# Mutating a minibinder against a streptococcal DNA alkylation repair enzyme

The target was a DNA alkylation repair enzyme from Streptococcus, or possibly one domain of it.

Target sequence: MSLADLLEELEAAKDLEKAGPMEAYMRNQFPFLGIVAPERNALYKKYFPSAKKAKVIDWAFVETCWEKEPREYQYVAANYLKAMQSYLTESDLPNLSVWS

Starting binder sequence: NIKKKILIKALKKLLKPLKEILVEMRKGKNKKIKYSDSQLDFTGVPPVELKMKTIVFLIAQLAKRGGLTIKALEKVIQKVQEKIKEKESQ

Backbone model:
């Protein structure tokens, strides 16, 4: 079960009926896929245990999520890093790219 | 030019909590660092600010468990300060 499969499943779960109200609530500042928090949490439960077994943060995955426009990808990145935080070390600080 | 202003604002917002973490580390009070809240209240924040809040949380957790040196955090703060000056001069 790969993180790429997570993103494919997230994209496939797109729900235009839910996306519209979510976008309106944010005053149309961000596009949404329409995937509510319970659905996102289910994806985390499905995919993050396997990612944790690698015991290494996949920074390419994180960067991909940060760069996508739909808001849910940014939530995925934040929750992934939160789940993987015990594997973060001081040597990972350059990977955070806070200044770019 | 609006993207540059948003980035400068986000970098300045990042700088304050990093300096607060550094103060607590210098006092040896790492376990009392409070930037641990992960309630996903990202309502209305720009993407770069959401990223910055996540980074503050991660640095705080690393510091709390003793995995961050004072020198490493000083270097991060210095790089953030340098980036702000660079962007302001463009």
């Amino acid at each position: 079960m790969s993180l790429a499969d997570l993103l494919e499943e997230l994209e496939a779960a797109k729900d235009l009926e839910k996306a519209g109200p979510m976008e309106a609530y944010m005053r149309n500042q961000f596009p949404f896929l329409g995937i509510v928090a319970p659905e996102r949490n289910a994806l985390y439960k499905k995919y993050f245990p396997s990612a944790k077994k690698a015991k290494v943060i996949d920074w390419a995955f994180v960067e991909t999520c940060w760069e996508k426009e739909p808001r849910e990808y940014q939530y995925v990145a934040a929750n992934y890093l939160k789940a993987m935080q015990s594997y973060l070390t001081e040597s990972d600080l350059p990977n955070l790219s806070v200044w770019s | 030019n609006i993207k540059k202003k948003i980035l400068i604002k986000a970098l300045k917002k990042l700088l304050k909590p990093l300096k607060e973490i550094l103060v607590e580390m210098r006092k040896g009070k790492n376990k009392k660092i409070k930037y641990s809240d992960s309630q996903l209240d990202f309502t209305g924040v720009p993407p770069v600010e959401l990223k910055m809040k996540t980074i503050v949380f991660l640095i705080a957790q690393l510091a709390k468990r003793g995995g961050l040196t004072i020198k490493a955090l000083e270097k991060v703060i210095q790089k953030v300060q340098e980036k702000i000056k660079e962007k302001e001069s463009q």

All structures and outcomes were computed, not measured, with each effect judged by comparing predicted interfaces.

## 1. L50D and L68F

In the binder's second helix, L50 packed against the target's W66, Q74 and Y75, while loop residue L68 grazed target E90 and L93. The mutant ranked far lower than the starting design, which remained the incumbent. D50 formed a salt bridge with target R71, and F68 settled against E90 and L93. Neither gain apparently made up for putting a charge beside aromatic rings and losing binder T69's backbone hydrogen bond to E90.

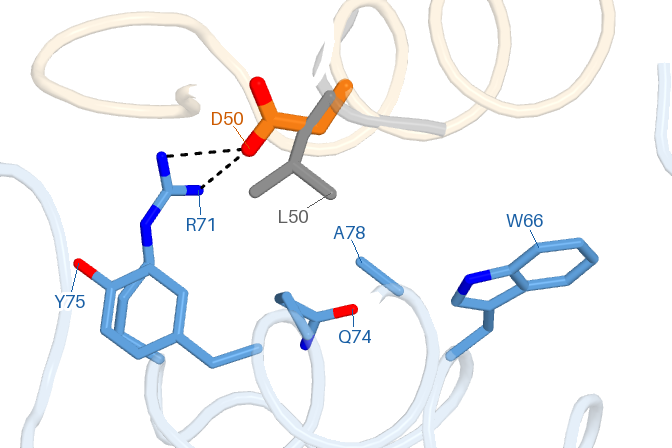
L50D with target W66, R71, Q74, Y75 and A78; in close-ups the old side chain is gray, the new one orange and the target's residues blue. These views use one predicted model apiece and draw its polar contacts as dashes; the text counts only contacts that most of the models share.

## 2. L50R and T54Y

Binder L50 lay against target W66, Q74 and Y75, and T54, one turn along, against W66, A78 and L81. Predicted binding was much weaker. R50 retained only W66, and Y54 lost L81. A charge of either sign may be unwelcome at position 50, though tyrosine could also have been too large for its site.

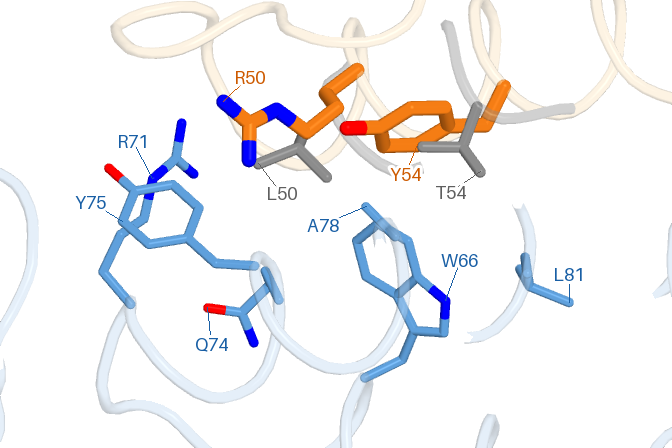
T54Y and L50R with target W66, R71, Q74, Y75, A78 and L81.

## 3. V45A and L50M

Binder loop residue V45 made a backbone hydrogen bond to target R71, near L50's patch of W66, Q74 and Y75. The ranking hardly moved, and the incumbent stayed. A45 kept the bond, which needs no particular side chain. M50 held Q74 and Y75 but left W66, suggesting that another uncharged residue could substitute for leucine.

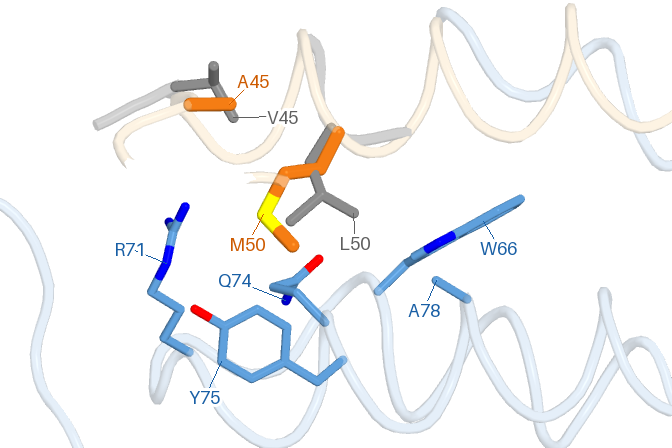
L50M and V45A with target W66, R71, Q74, Y75 and A78.

## 4. L14F and F57S

L14, in the binder's first helix, touched target V98, and F57, in the second, rested on K82 and Q85. The mutant ranked level with the incumbent and was not kept. F14 only brushed V98, and S57 had no lasting contact, so neither original contact seemed essential in this design.

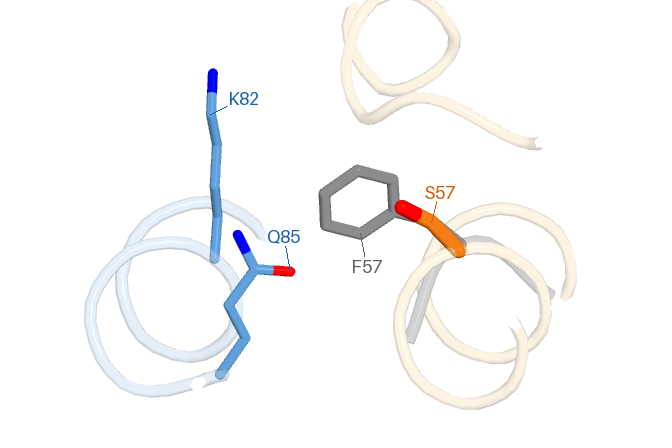
F57S with target K82 and Q85.

## 5. G44V and R65Q

Binder loop residue G44 skimmed target M26, Q29 and F30. R65, in the second helix, touched target S86 and hydrogen-bonded to the backbone of Q85 and L88. Predicted binding was essentially unchanged, leaving the incumbent in place. V44 packed on M26, while the shorter Q65 lost its hold on the target. A gain may have offset a loss, or both may have mattered little.

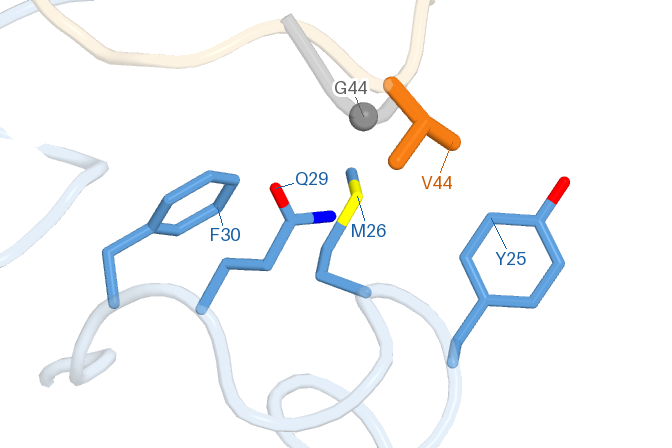
G44V with target Y25, M26, Q29 and F30.

## 6. L11R and K51E

L11, in the binder's first helix, lightly touched target V98 and W99, and K51, in the second, lay on W66. This pair ranked lower. E51 still met W66, and R11 grazed target W99 and S100. Such small contact changes did not explain the drop.

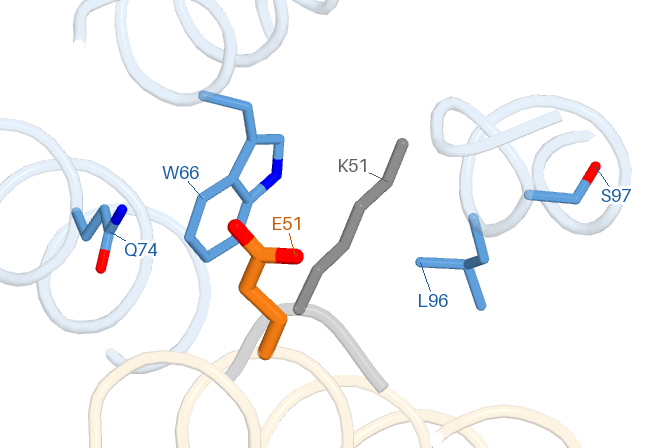
K51E with target W66, Q74, L96 and S97.

## 7. K51E and T54V

Both mutations fell in the binder's second helix, where K51 touched target W66 and T54 touched W66, A78 and L81. The mutant was predicted to bind more tightly and became the incumbent. E51 reached W66 and V98, V54 packed on A78 and L81, and binder L14 gained target W99.

Valine swaps threonine's hydroxyl for a methyl group, which plausibly suited these nonpolar neighbors. K51E had now appeared in both a lower-ranked and a higher-ranked pair, so its partner mattered, but neither mutation was tested alone.

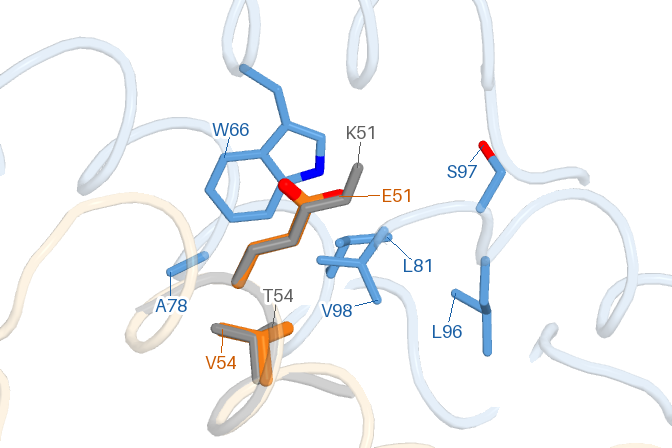
T54V and K51E with target W66, A78, L81, L96, S97 and V98.

## 8. E51V and T69R

The binder's new E51 contacted target W66 and V98, and loop residue T69 held target E90 through packing and hydrogen bonds. No clear difference in ranking emerged, so the incumbent stood. V51 kept only W66. R69 preserved the backbone bond and replaced the other hydrogen bond with a salt bridge, perhaps an even trade at a site where water competes for charges.

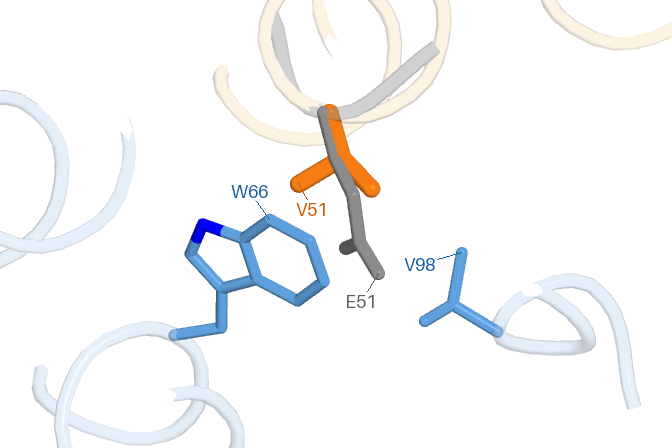
E51V with target W66 and V98.

## 9. V45A and L50A

In the incumbent, binder V45 still bonded through its backbone to target R71, and L50 still covered W66, Q74 and Y75. Predicted binding was stronger, and both alanines were carried forward. A45 kept the bond, while A50 merely grazed R71.

The neighboring binder loop made new contacts: D37 formed a salt bridge with target K82, F42 packed on Q74, and G44 made a backbone hydrogen bond to Q29, although F42 lost its bond to R71. Removing bulk may have let the loop settle differently. V45A had brought no gain alongside L50M, which hints at a role for the small residue at 50, but that was in an earlier background.

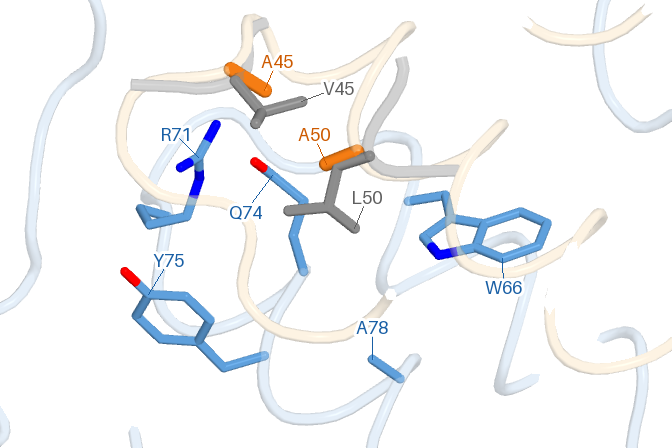
L50A and V45A with target W66, R71, Q74, Y75 and A78.

## 10. N30A and K87E

Neither N30, in a binder loop, nor K87, in its third helix, had a steady contact with the target. The mutant ranked below the incumbent. The replacements made no steady contact either, yet binder G44 lost its bond to target Q29, and binder Q61 left Q85. Any effect was presumably indirect, through the binder's shape or charge.

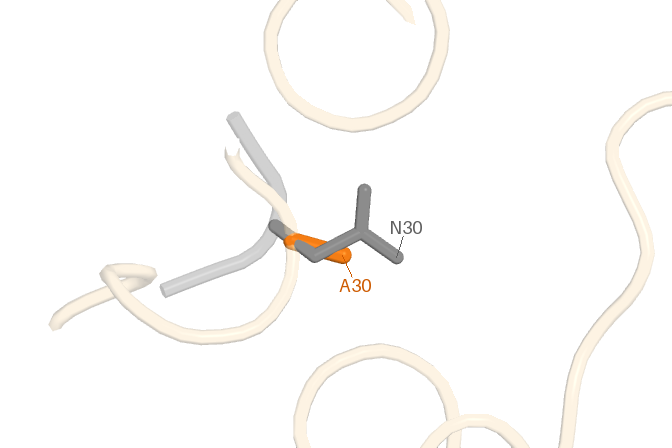
N30A, with no target residue close enough to be drawn.

## 11. F42Q and I55M

Binder F42 packed from its loop against target Q74, Y75 and A78, and I55, in the second helix, against L96. The pair was predicted to bind more weakly. Q42 only brushed target M26, A37, R40 and Y75, whereas M55 kept L96 and added W99. Losing the aromatic ring probably cost more than the loop recovered through new hydrogen bonds to target N79 and R71, though methionine may have contributed.

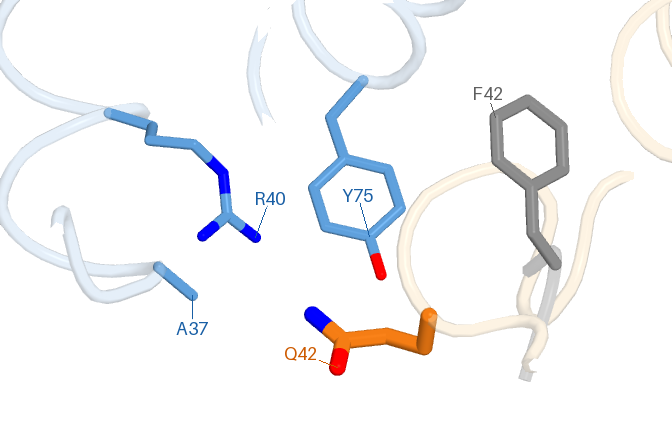
F42Q with target A37, R40 and Y75, the old binder laid onto the new pose.

## 12. D37L and L40V

Binder loop residues D37 and L40 both packed on target K82, with D37 also forming a salt bridge. Predicted binding weakened. L37 made only a backbone hydrogen bond to K82, and the shorter V40 lost contact. Lysine offers a charged tip and a hydrocarbon stem, and the original pair likely matched both.

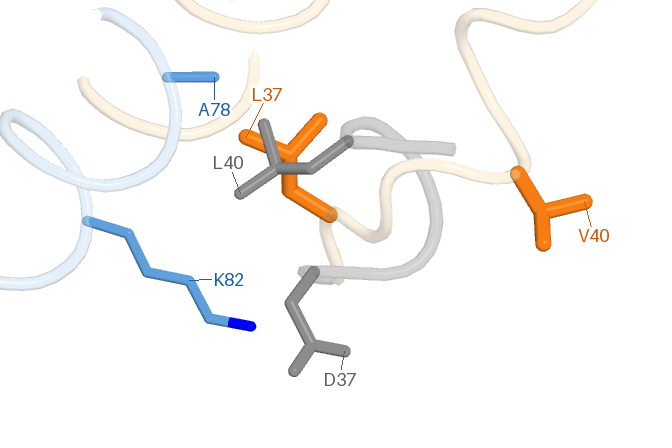
D37L and L40V with target A78 and K82.

## 13. V48A and F57Q

In the binder's second helix, V48 had no regular target partner, while F57 lay on target K82 and Q85. This mutant ranked lower. Neither replacement held a contact, and binder D37 and L40 stopped packing on K82. Since F57S had been tolerated earlier, the ring may have mattered only once the loop engaged K82, or V48A may have been responsible.

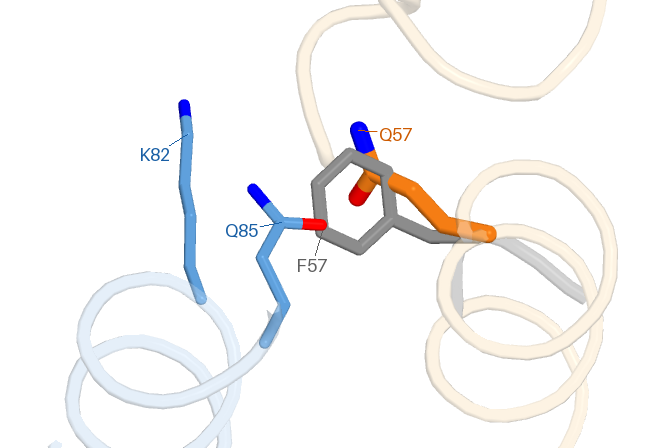
F57Q with target K82 and Q85.

## 14. E51D and L62E

Binder E51 touched target W66, and L62, further along the second helix, packed on L88 and T89. The mutant ranked far below the incumbent. Its placement on the target was too uncertain for contacts to be read. Putting a carboxylate against a leucine was a plausible cause, although shortening residue 51 could not be ruled out.

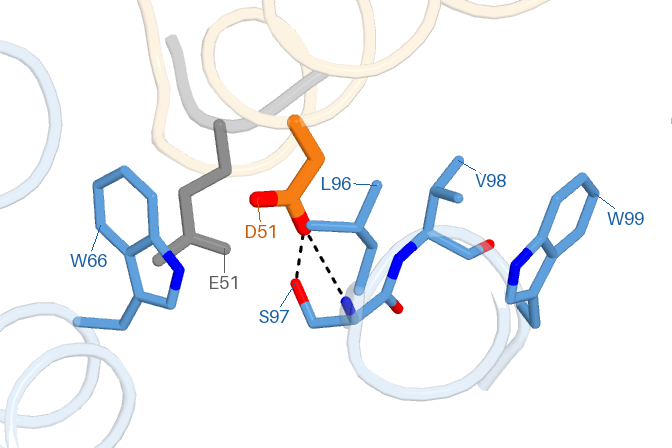
E51D with target W66, L96, S97, V98 and W99.

## 15. T43W and A72W

Binder loop residue T43 brushed target M26 and R71, and A72, in the third helix, sat against E90. Predicted binding became much weaker. W43 made a backbone hydrogen bond to R71 and W72 reached L93 as well as E90, but binder V54 lost target A78 and L81. The large rings may have propped the central helix out of position.

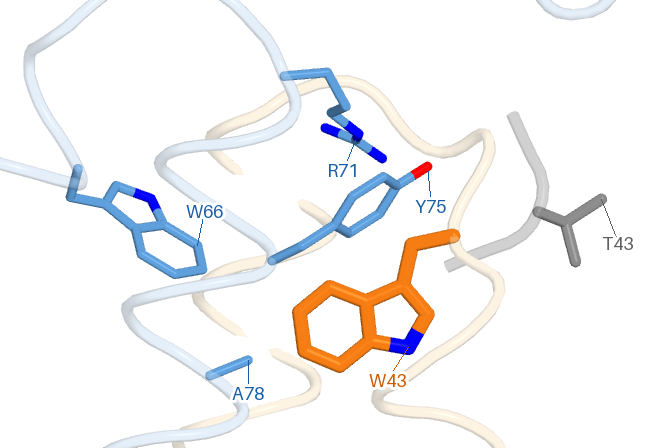
T43W with target W66, R71, Y75 and A78.

## 16. V23K and G44N

V23, in the binder's first helix, made no steady target contact, and loop residue G44 bonded through its backbone to target Q29. The ranking fell. K23 found no partner, and N44 lost the bond, only skimming target M26, Q29, F30 and R71. Glycine's flexibility may have suited the resettled loop, as the tolerated G44V predated that bond. An effect of K23 on the fold remained possible.

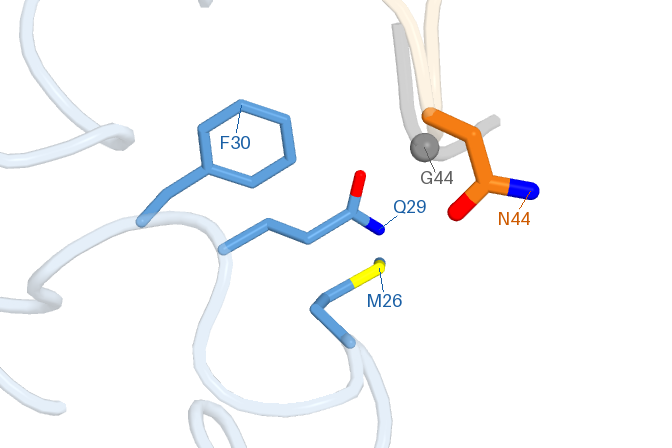
G44N with target M26, Q29 and F30.

## 17. I59N and V76W

I59 and V76, from the binder's second and third helices, both packed on target L93. The mutant was predicted to bind far more weakly. N59 scarcely reached L93 and L96, while W76 packed on both, and several contacts around the binder's distant loop disappeared. A polar amide probably suited these leucines poorly, and tryptophan may have shifted the binder.

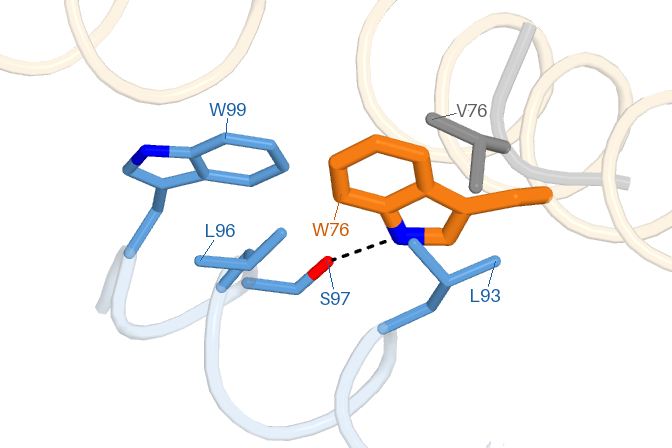
V76W with target L93, L96, S97 and W99.

## 18. P47F and I55L

Early in the binder's second helix, P47 packed on target Q74, and further along I55 met L96. This pair ranked much lower. F47 contacted target F30 instead, and L55 added W99, but binder D37 and L40 stopped packing on K82, and F42 left Q74. Replacing a rigid proline may have disturbed the preceding loop, although both mutants altered at 55 had also ranked lower.

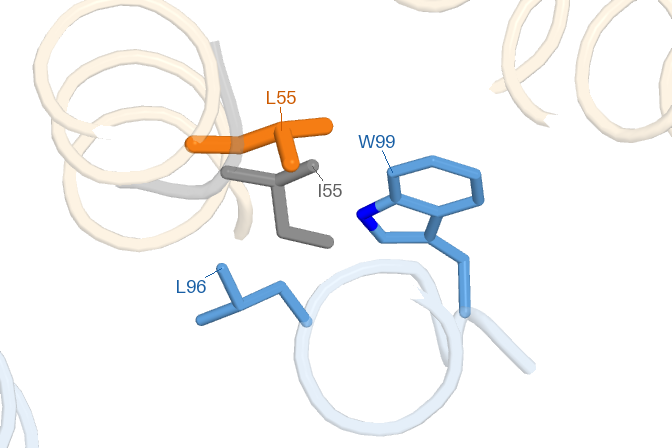
I55L with target L96 and W99.

## The best design

Mutant 9 was the overall best, carrying V45A, L50A, K51E and T54V. It ranked higher than the start, and its interface was predicted with confidence.

Final binder sequence: NIKKKILIKALKKLLKPLKEILVEMRKGKNKKIKYSDSQLDFTGAPPVEAEMKVIVFLIAQLAKRGGLTIKALEKVIQKVQEKIKEKESQ

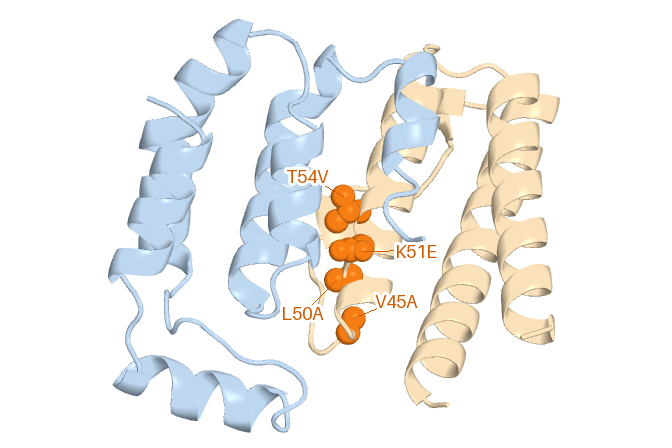
The final complex, with the target pale blue, the binder pale orange and the side chains that differ from the start as orange spheres.

## What this target wants from a binder

The predictions favored a largely nonpolar face on the binder's second helix: V54 against target W66, A78 and L81, I55 against L96, L58 against L81 and L88, and L62 against L88 and T89. I59 and the third helix's V76 covered target L93. At binder position 50, they favored something small and uncharged.

In the binder's loop, the preferred arrangement had aromatic F42 on target Q74, Y75 and A78, with acidic D37 and nonpolar L40 on K82. G44 and A45 supplied backbone bonds to Q29 and R71, followed by P47 on Q74. Binder positions 51, 65 and 69 appeared more permissive.

The predictions disfavored mutants with a charge at binder position 50 or 62, a polar residue at 42 or 59, or a large ring at 43, 47, 54, 72 or 76. Because all mutations came in pairs, these preferences remain inferences. New contacts alone were a poor guide, as several of the lowest-ranked mutants gained some while losing others across the interface.